The target is a type II toxin-antitoxin system RelE/ParE family toxin from Bacteroidota.

Target sequence: MATRKVVWSPRASKELKAILEFYILRNGNKRYSKKVLNSVEKLMTTIASNNHIGRPTSNDRTRVVTHDVFLIFYEISEDEINILSFWDNRQNPDNSITKVDP

Starting minibinder: QKISKADFNFKQRELKENGGKGVSPKAEKIILDAIKQDKKEGLTLYVTFSELKEILLAMMDGTDPSTPDLLRKMILKFFN

Structure prediction before any mutation:
């Protein structure tokens, strides 16, 4: 069984948190954010089993997969799938290094 | 951090004008450059998705994570 462990970088973790908080604030409830979190969990299982499902990017080791309106940037190491960025395609790209909570 | 309706609609138009490929070349370059900078800075505290999910659910519910180690990781990732 060659399923790689999925780990999340500090950047990707903060980006996911910010996205969940954005939708809680926008919607006035947690329902969509919990749905997103569950769908991301399913995607992590898929990437762990199908490591090359995302397309390559101009960075040699970084791949990207589209999930609904989100982009997941990741790389494959010997033992792990490293989630490097989690991006809402509807956000202004100039905010890509925006901090979730200082 | 709010996203206005106008900002949302502008971003949707930008994505459509980029041929429906899901990400603009500008957005992709910015994100890839940020990832490259993270690696230069040695940003190394990674968590499994299982750990991350528990931390995020606890934050959304206003509770603490189940273990002191997860609480430490939550603090280090999101409050430093």
């Amino acid at each position: 069984m060659a399923t790689r462990k999925v780990v999340w970088s500090p950047r990707a973790s903060k980006e996911l948190k910010a996205i969940l908080e954005f939708y809680i604030l926008r919607n006035g409830n947690k329902r969509y954010s919990k749905k997103v979190l569950n769908s991301v969990e399913k995607l992590m299982t898929t990437i762990a089993s199908n490591n090359h499902i995302g397309r390559p990017t101009s960075n040699d080791r970084t791949r990207v997969v589209t999930h609904d309106v989100f982009l997941i940037f990741y790389e494959i190491s010997e033992d792990e799938i490293n989630i490097l960025s989690f991006w809402d395609n509807r956000q202004n790209p100039d905010n890509s290094i925006t901090k979730v909570d200082p | 951090q709010k996203i206005s309706k106008a900002d949302f609609n502008f971003k949707q138009r930008e994505l459509k004008e980029n041929g429906g490929k899901g990400v603009s070349p500008k957005a992709e370059k910015i994100i890839l450059d940020a990832i490259k900078q993270d690696k230069k800075e040695g940003l190394t505290l990674y968590v499994t998705f299982s750990e991350l999910k528990e931390i995020l659910l606890a934050m959304m519910d206003g509770t603490d994570p189940s273990t002191p180690d997860l609480l430490r990781k939550m603090i280090l990732k999101f409050f430093n």

Every structure and every effect on binding described here is computed rather than measured.

## Candidate 1

What do Leu45Trp and Asp61Gln do to the starting binder?

Prediction: The ranking hardly moves. The loop tryptophan rests against target Pro10, which leucine only grazed, while glutamine in helix 3 gives up salt bridges to target Lys30 and Lys34. Gain and loss may cancel, though the pose also shifts. The start remains the working design, which changes only when a candidate ranks higher.

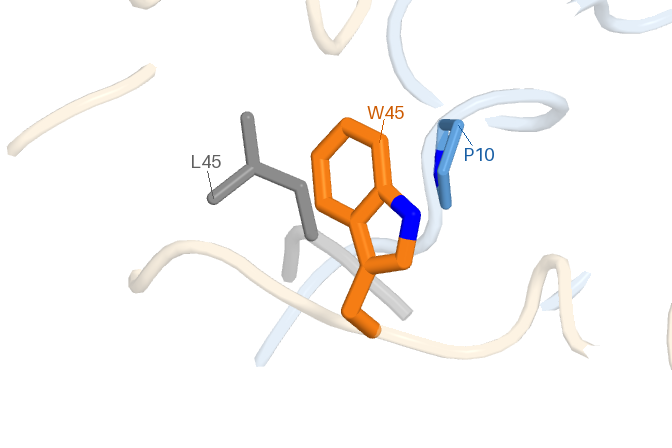
Leu45Trp beside target Pro10, with the old side chain gray, the new one orange and target residues blue. The close-ups each come from a single predicted structure, whose polar contacts are dashed; only those that persist from model to model count as bonds in the text.

## Candidate 2

How do Ile30Leu and Leu32Glu fare in helix 2?

Prediction: The candidate ranks lower. Binder Leu32 lies against target Thr57, Asn59, Thr62 and Phe73; glutamate hydrogen-bonds to Thr57 and Ser58 but leaves Thr62 and Phe73. Charge probably suits this partly nonpolar patch poorly, although the swap at peripheral position 30 may contribute.

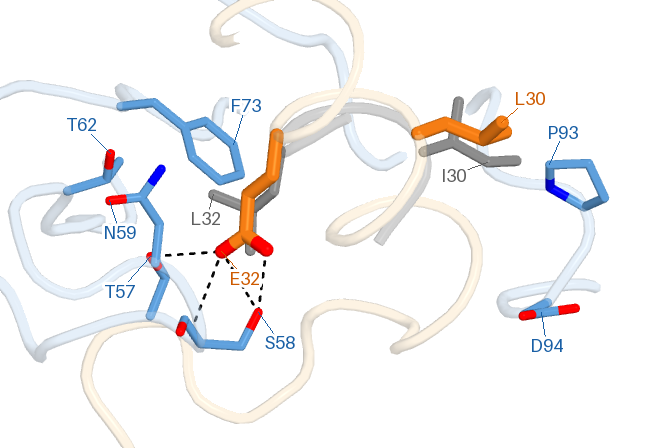
Leu32Glu and Ile30Leu, with target Thr57, Ser58, Phe73 and Pro93.

## Candidate 3

What happens with Lys36Glu and Lys77Ile?

Prediction: The binder is predicted to bind far more tightly and becomes the working design. Binder Lys36 had no steady partner, whereas glutamate forms a salt bridge with target Arg61, despite nearby target Glu75. In helix 4, position 77 moves from target Ser13 to Pro10, a nonpolar ring suited to isoleucine. Either swap, or both, could explain the gain.

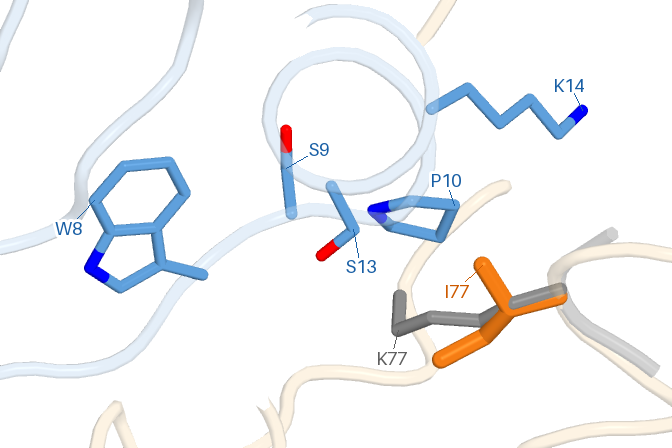
Lys77Ile near target Pro10, Ser13 and Lys14.

## Candidate 4

Does Asp64Lys, a charge reversal in a loop, matter?

Prediction: It ranks about level with the working design. Neither residue holds a steady contact with the target, and an added salt bridge from binder Asp61 to target Lys34 brings no evident advantage.

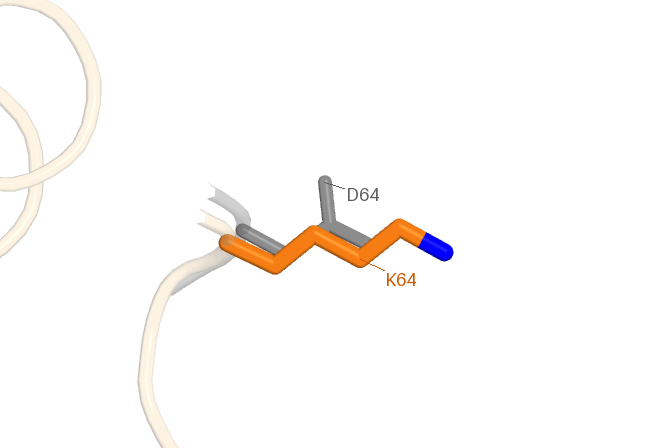
Asp64Lys, with no target residue close enough to draw.

## Candidate 5

What comes of Asn18Gln with Phe78Trp?

Prediction: Weaker binding is expected. Binder position 18 has no steady contact either way. Binder Phe78 lies along target Ser13, Lys14 and Lys17, but tryptophan keeps only Lys17. The larger ring may fit this helix face less well, though contacts elsewhere change too.

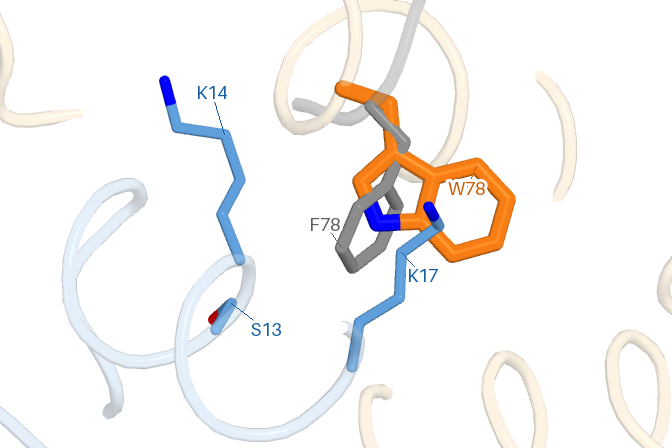
Phe78Trp beside target Ser13, Lys14 and Lys17.

## Candidate 6

How does the binder respond to Glu28Ala and Val47Met?

Prediction: It ranks lower, and its pose shifts. Alanine in helix 2 loses glutamate's salt bridge to target Arg55, contact with Thr57 and hydrogen bond to the Ser58 backbone. Loop position 47 keeps its backbone hydrogen bond to target Trp8, so the missing glutamate is the likelier cause, though it is not tested alone.

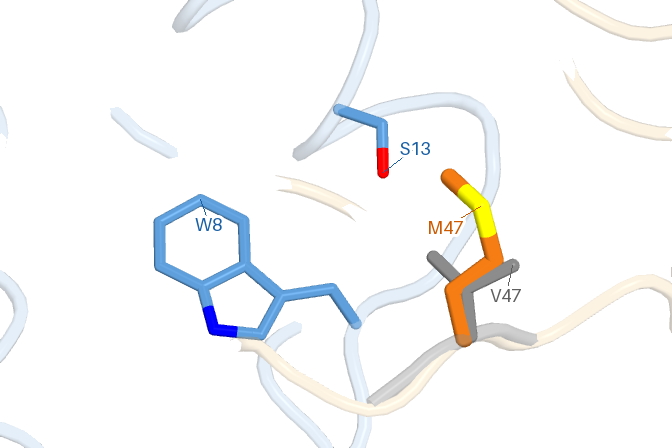
Val47Met with target Trp8 and Ser13.

## Candidate 7

What is the effect of Ile3Met, near the binder's N-terminus?

Prediction: The rank is essentially unchanged. Neither nonpolar side chain makes a lasting target contact in this comparison, and isoleucine stays.

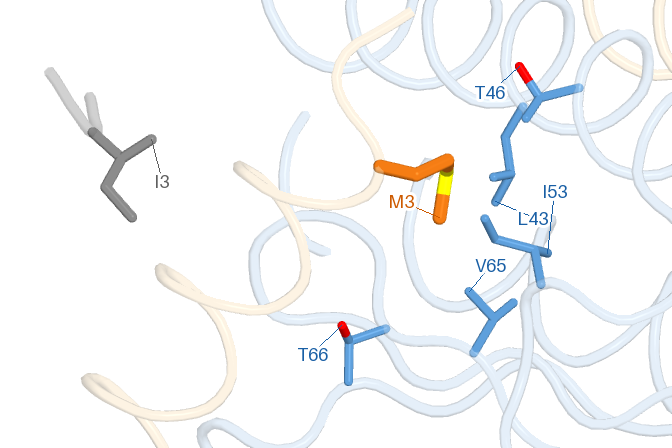
Ile3Met, with the old binder laid onto the new pose, near target Leu43, Thr46, Ile53, Val65 and Thr66.

## Candidate 8

Where do Gln12Lys and Leu45Ile leave the design?

Prediction: It ranks about where it was. Binder position 12 only brushes target Val69, and as lysine also Asp68, while position 45 stays at the fringe of target Trp8 and Pro10. Such faint contacts probably offer little to gain or lose.

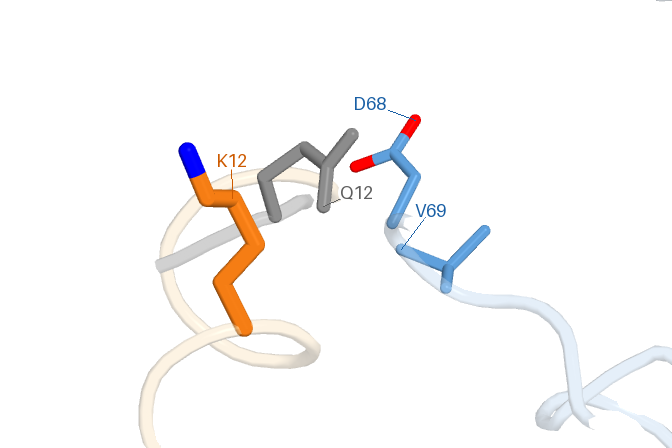
Gln12Lys near target Asp68 and Val69.

## Candidate 9

What does Lys11Ile do in helix 1?

Prediction: It ranks higher, joining Glu36 and Ile77 in the working design. Lysine only skimmed target Arg90, whereas isoleucine settles against target Trp87. Binder Ile3 and Phe8 now reach that ring too, suggesting that this single swap helps a hydrophobic cluster form.

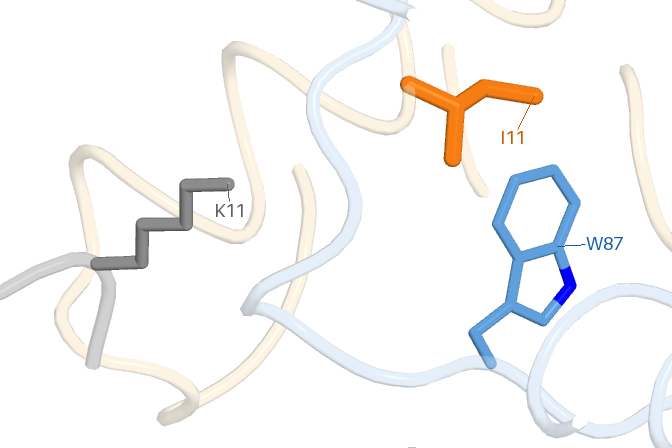
Lys11Ile beside target Trp87, with the old binder laid onto the new pose.

## Candidate 10

How do Ala34Asp and Phe78Ser fare together?

Prediction: The candidate is predicted to bind far more weakly. Aspartate in helix 2 turns a faint contact with target Arg11 into a salt bridge, but serine loses target Ser13 and Lys14 and scarcely reaches Lys17. Alongside the tryptophan result, this suggests that phenylalanine's size and shape matter, though neither swap at position 78 is isolated.

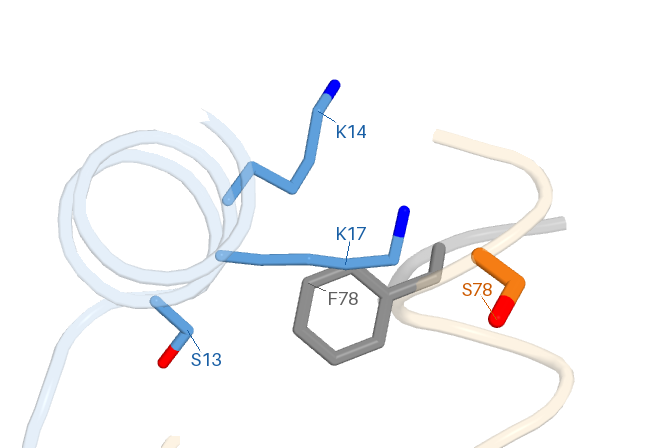
Phe78Ser with target Ser13, Lys14 and Lys17.

## Candidate 11

What follows from Lys16Arg and Phe49Arg?

Prediction: Modelled binding stays about the same. Binder position 16, loosely engaged before, gains a hydrogen bond to target Asn92. In helix 3, Arg49 gives up target Trp8 and Val40 but keeps Met44, adding a salt bridge to Glu41 and a hydrogen bond to Thr45. Binder Lys53 loses its own bridge to Glu41, so the exchanges may balance.

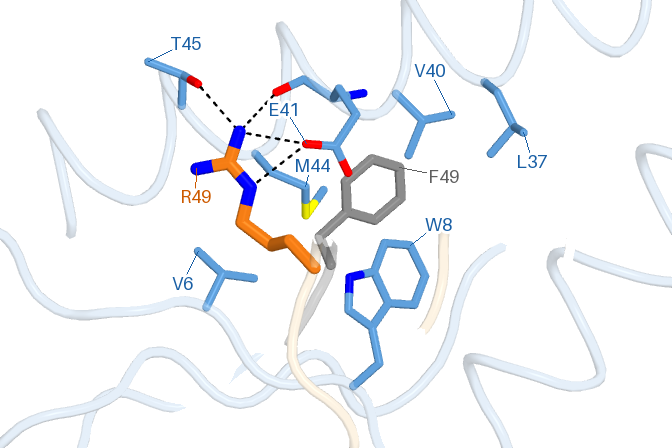
Phe49Arg among target Trp8, Val40, Glu41, Met44 and Thr45.

## Candidate 12

Do Glu36Asp and Leu45Phe change the ranking?

Prediction: Not appreciably. The shorter acid still pairs with target Arg61, suggesting that charge matters more than length here. Phenylalanine, like leucine, only skirts target Trp8, Ser9 and Pro10.

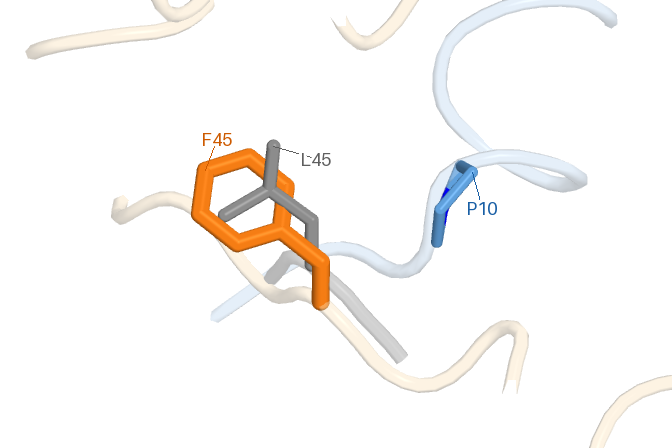
Leu45Phe beside target Pro10.

## Candidate 13

What about Gln12Leu and Lys16Arg in helix 1?

Prediction: The candidate roughly ties with the working design. Binder Gln12 now hydrogen-bonds to the backbone of target Asp88 and Gln91; leucine trades those bonds for contact with Trp87. Binder Arg16 adds hydrogen bonds to target Asn92 and the Asn89 and Arg90 backbone, perhaps compensating.

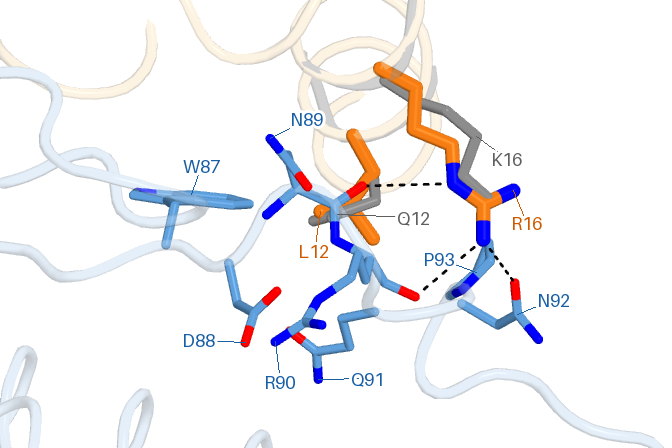
Gln12Leu and Lys16Arg along target Trp87 through Pro93.

## Candidate 14

How does Phe49Arg fare alongside Lys16Ser?

Prediction: The rank holds about steady. Serine replaces lysine's glancing contacts with a hydrogen bond to the target Asn89 backbone. Binder Arg49 again leaves target Trp8 and Val40 and takes over the salt bridge to target Glu41 from binder Lys53, apparently for no net gain.

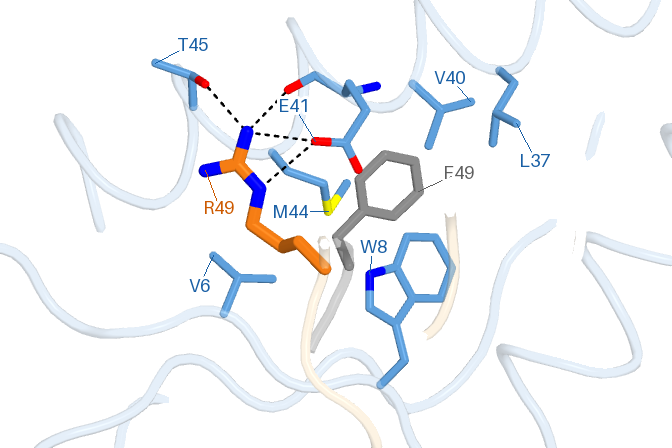
Phe49Arg with target Val6, Trp8, Glu41, Met44 and Thr45.

## Candidate 15

What do Lys39Arg and Thr48Ser bring?

Prediction: Little changes in predicted binding. Arginine in helix 2 keeps the salt bridge to target Glu75 and adds a hydrogen bond to Thr62, but remains near the target's like-charged Arg61. Serine in the loop loosens contact with target Lys5, possibly offsetting any benefit.

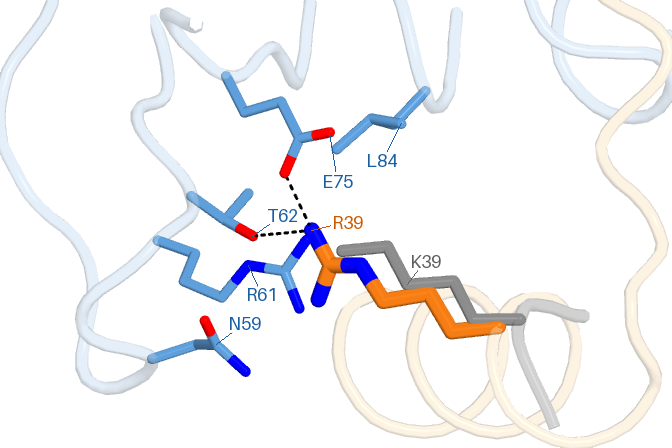
Lys39Arg near target Arg61, Thr62 and Glu75.

## Candidate 16

What happens with Met60Trp in helix 3?

Prediction: It ranks about the same. Methionine leans on target Ile24, while tryptophan also covers Leu20, Glu21, Lys30, Ser33 and Leu37. Losses elsewhere may cancel the extra coverage: binder Glu28 and Ile35 leave target Phe73, and binder Phe49 loses its backbone hydrogen bond to target Val6.

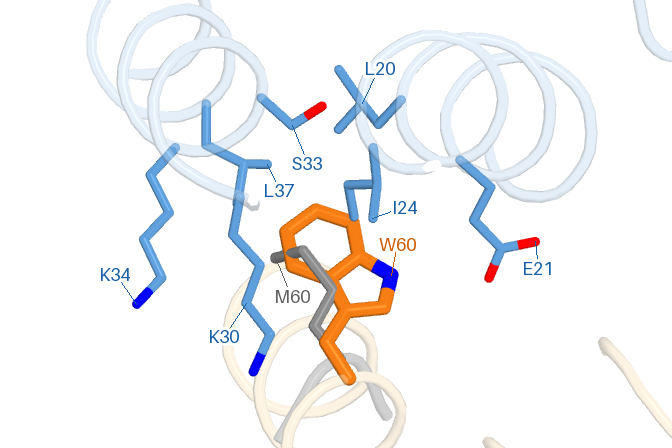
Met60Trp with target Leu20, Glu21, Ile24, Lys30, Ser33 and Leu37.

## Candidate 17

How do Ala58Ser and Met60Ile compare with the working design?

Prediction: They rank roughly level with it. Binder position 58 has no steady partner in either form. Isoleucine preserves the contact with target Ile24 and the backbone hydrogen bond to Lys30, which it also rests against, so it seems an adequate stand-in for methionine.

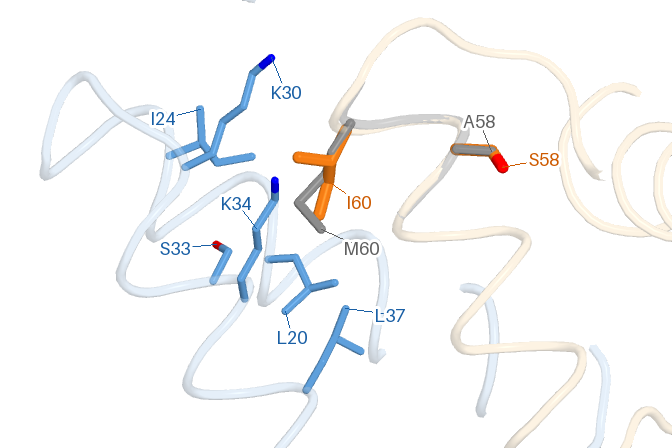
Met60Ile and Ala58Ser, with target Leu20, Ile24 and Lys30.

## Candidate 18

What does Asn9Lys do in helix 1?

Prediction: Expected binding is about unchanged. Asparagine touches target Pro93, while lysine forms a salt bridge with target Asp94. The contacts do not explain why that pairing earns nothing.

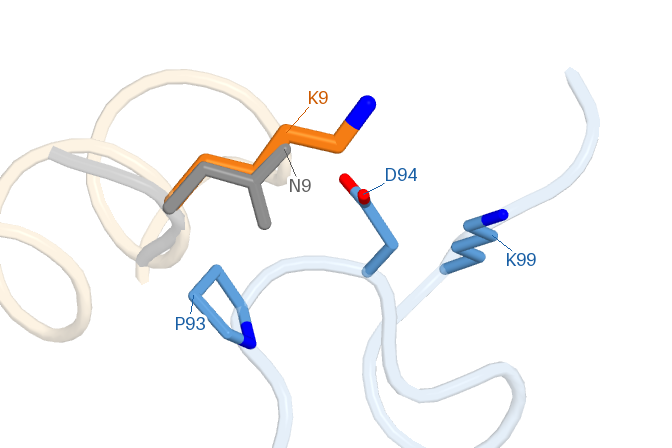
Asn9Lys near target Pro93, Asp94 and Lys99.

## What does this target want from a binder?

Candidate 9 is the best overall, carrying Lys11Ile, Lys36Glu and Lys77Ile. It ranks far higher than the start, and its interface is predicted with confidence.

Final sequence: QKISKADFNFIQRELKENGGKGVSPKAEKIILDAIEQDKKEGLTLYVTFSELKEILLAMMDGTDPSTPDLLRKMILIFFN

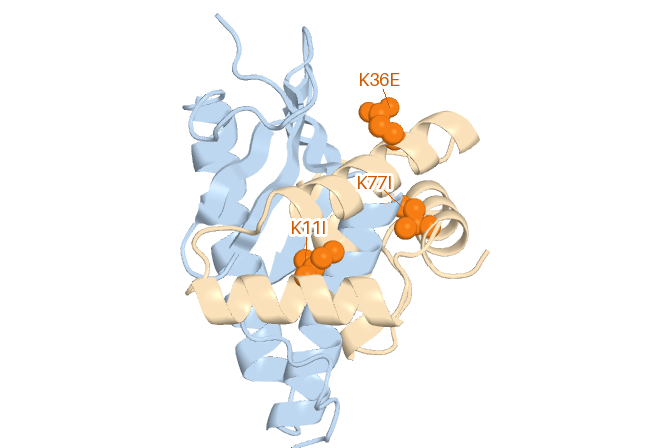
The final complex, with the target pale blue, the binder pale orange and side chains that differ from the start as orange spheres.

The predictions favor nonpolar side chains over target Trp87 and Phe73, supplied by binder Phe8, Ile11, Leu15, Ile31, Leu32 and Ile35; only Ile11 has its benefit isolated. They also favor binder Glu28 facing target Arg55, and an acid at 36 facing target Arg61 together with isoleucine at 77 against target Pro10.

Elsewhere, the binder's Tyr46 and Val47 lie along the target strand around Trp8, while its Leu52, Leu56, Leu57 and Phe78 bring nonpolar surface to the target's helices. Binder position 49 tolerates phenylalanine or arginine, and position 60 methionine, isoleucine or tryptophan.

On the evidence of paired swaps, the predictions argue against an acid at binder position 32, removing the acid at 28, or replacing Phe78 with serine or tryptophan. Extra bulk, hydrogen bonds or salt bridges do not reliably raise the rank, especially when they displace contacts already in place.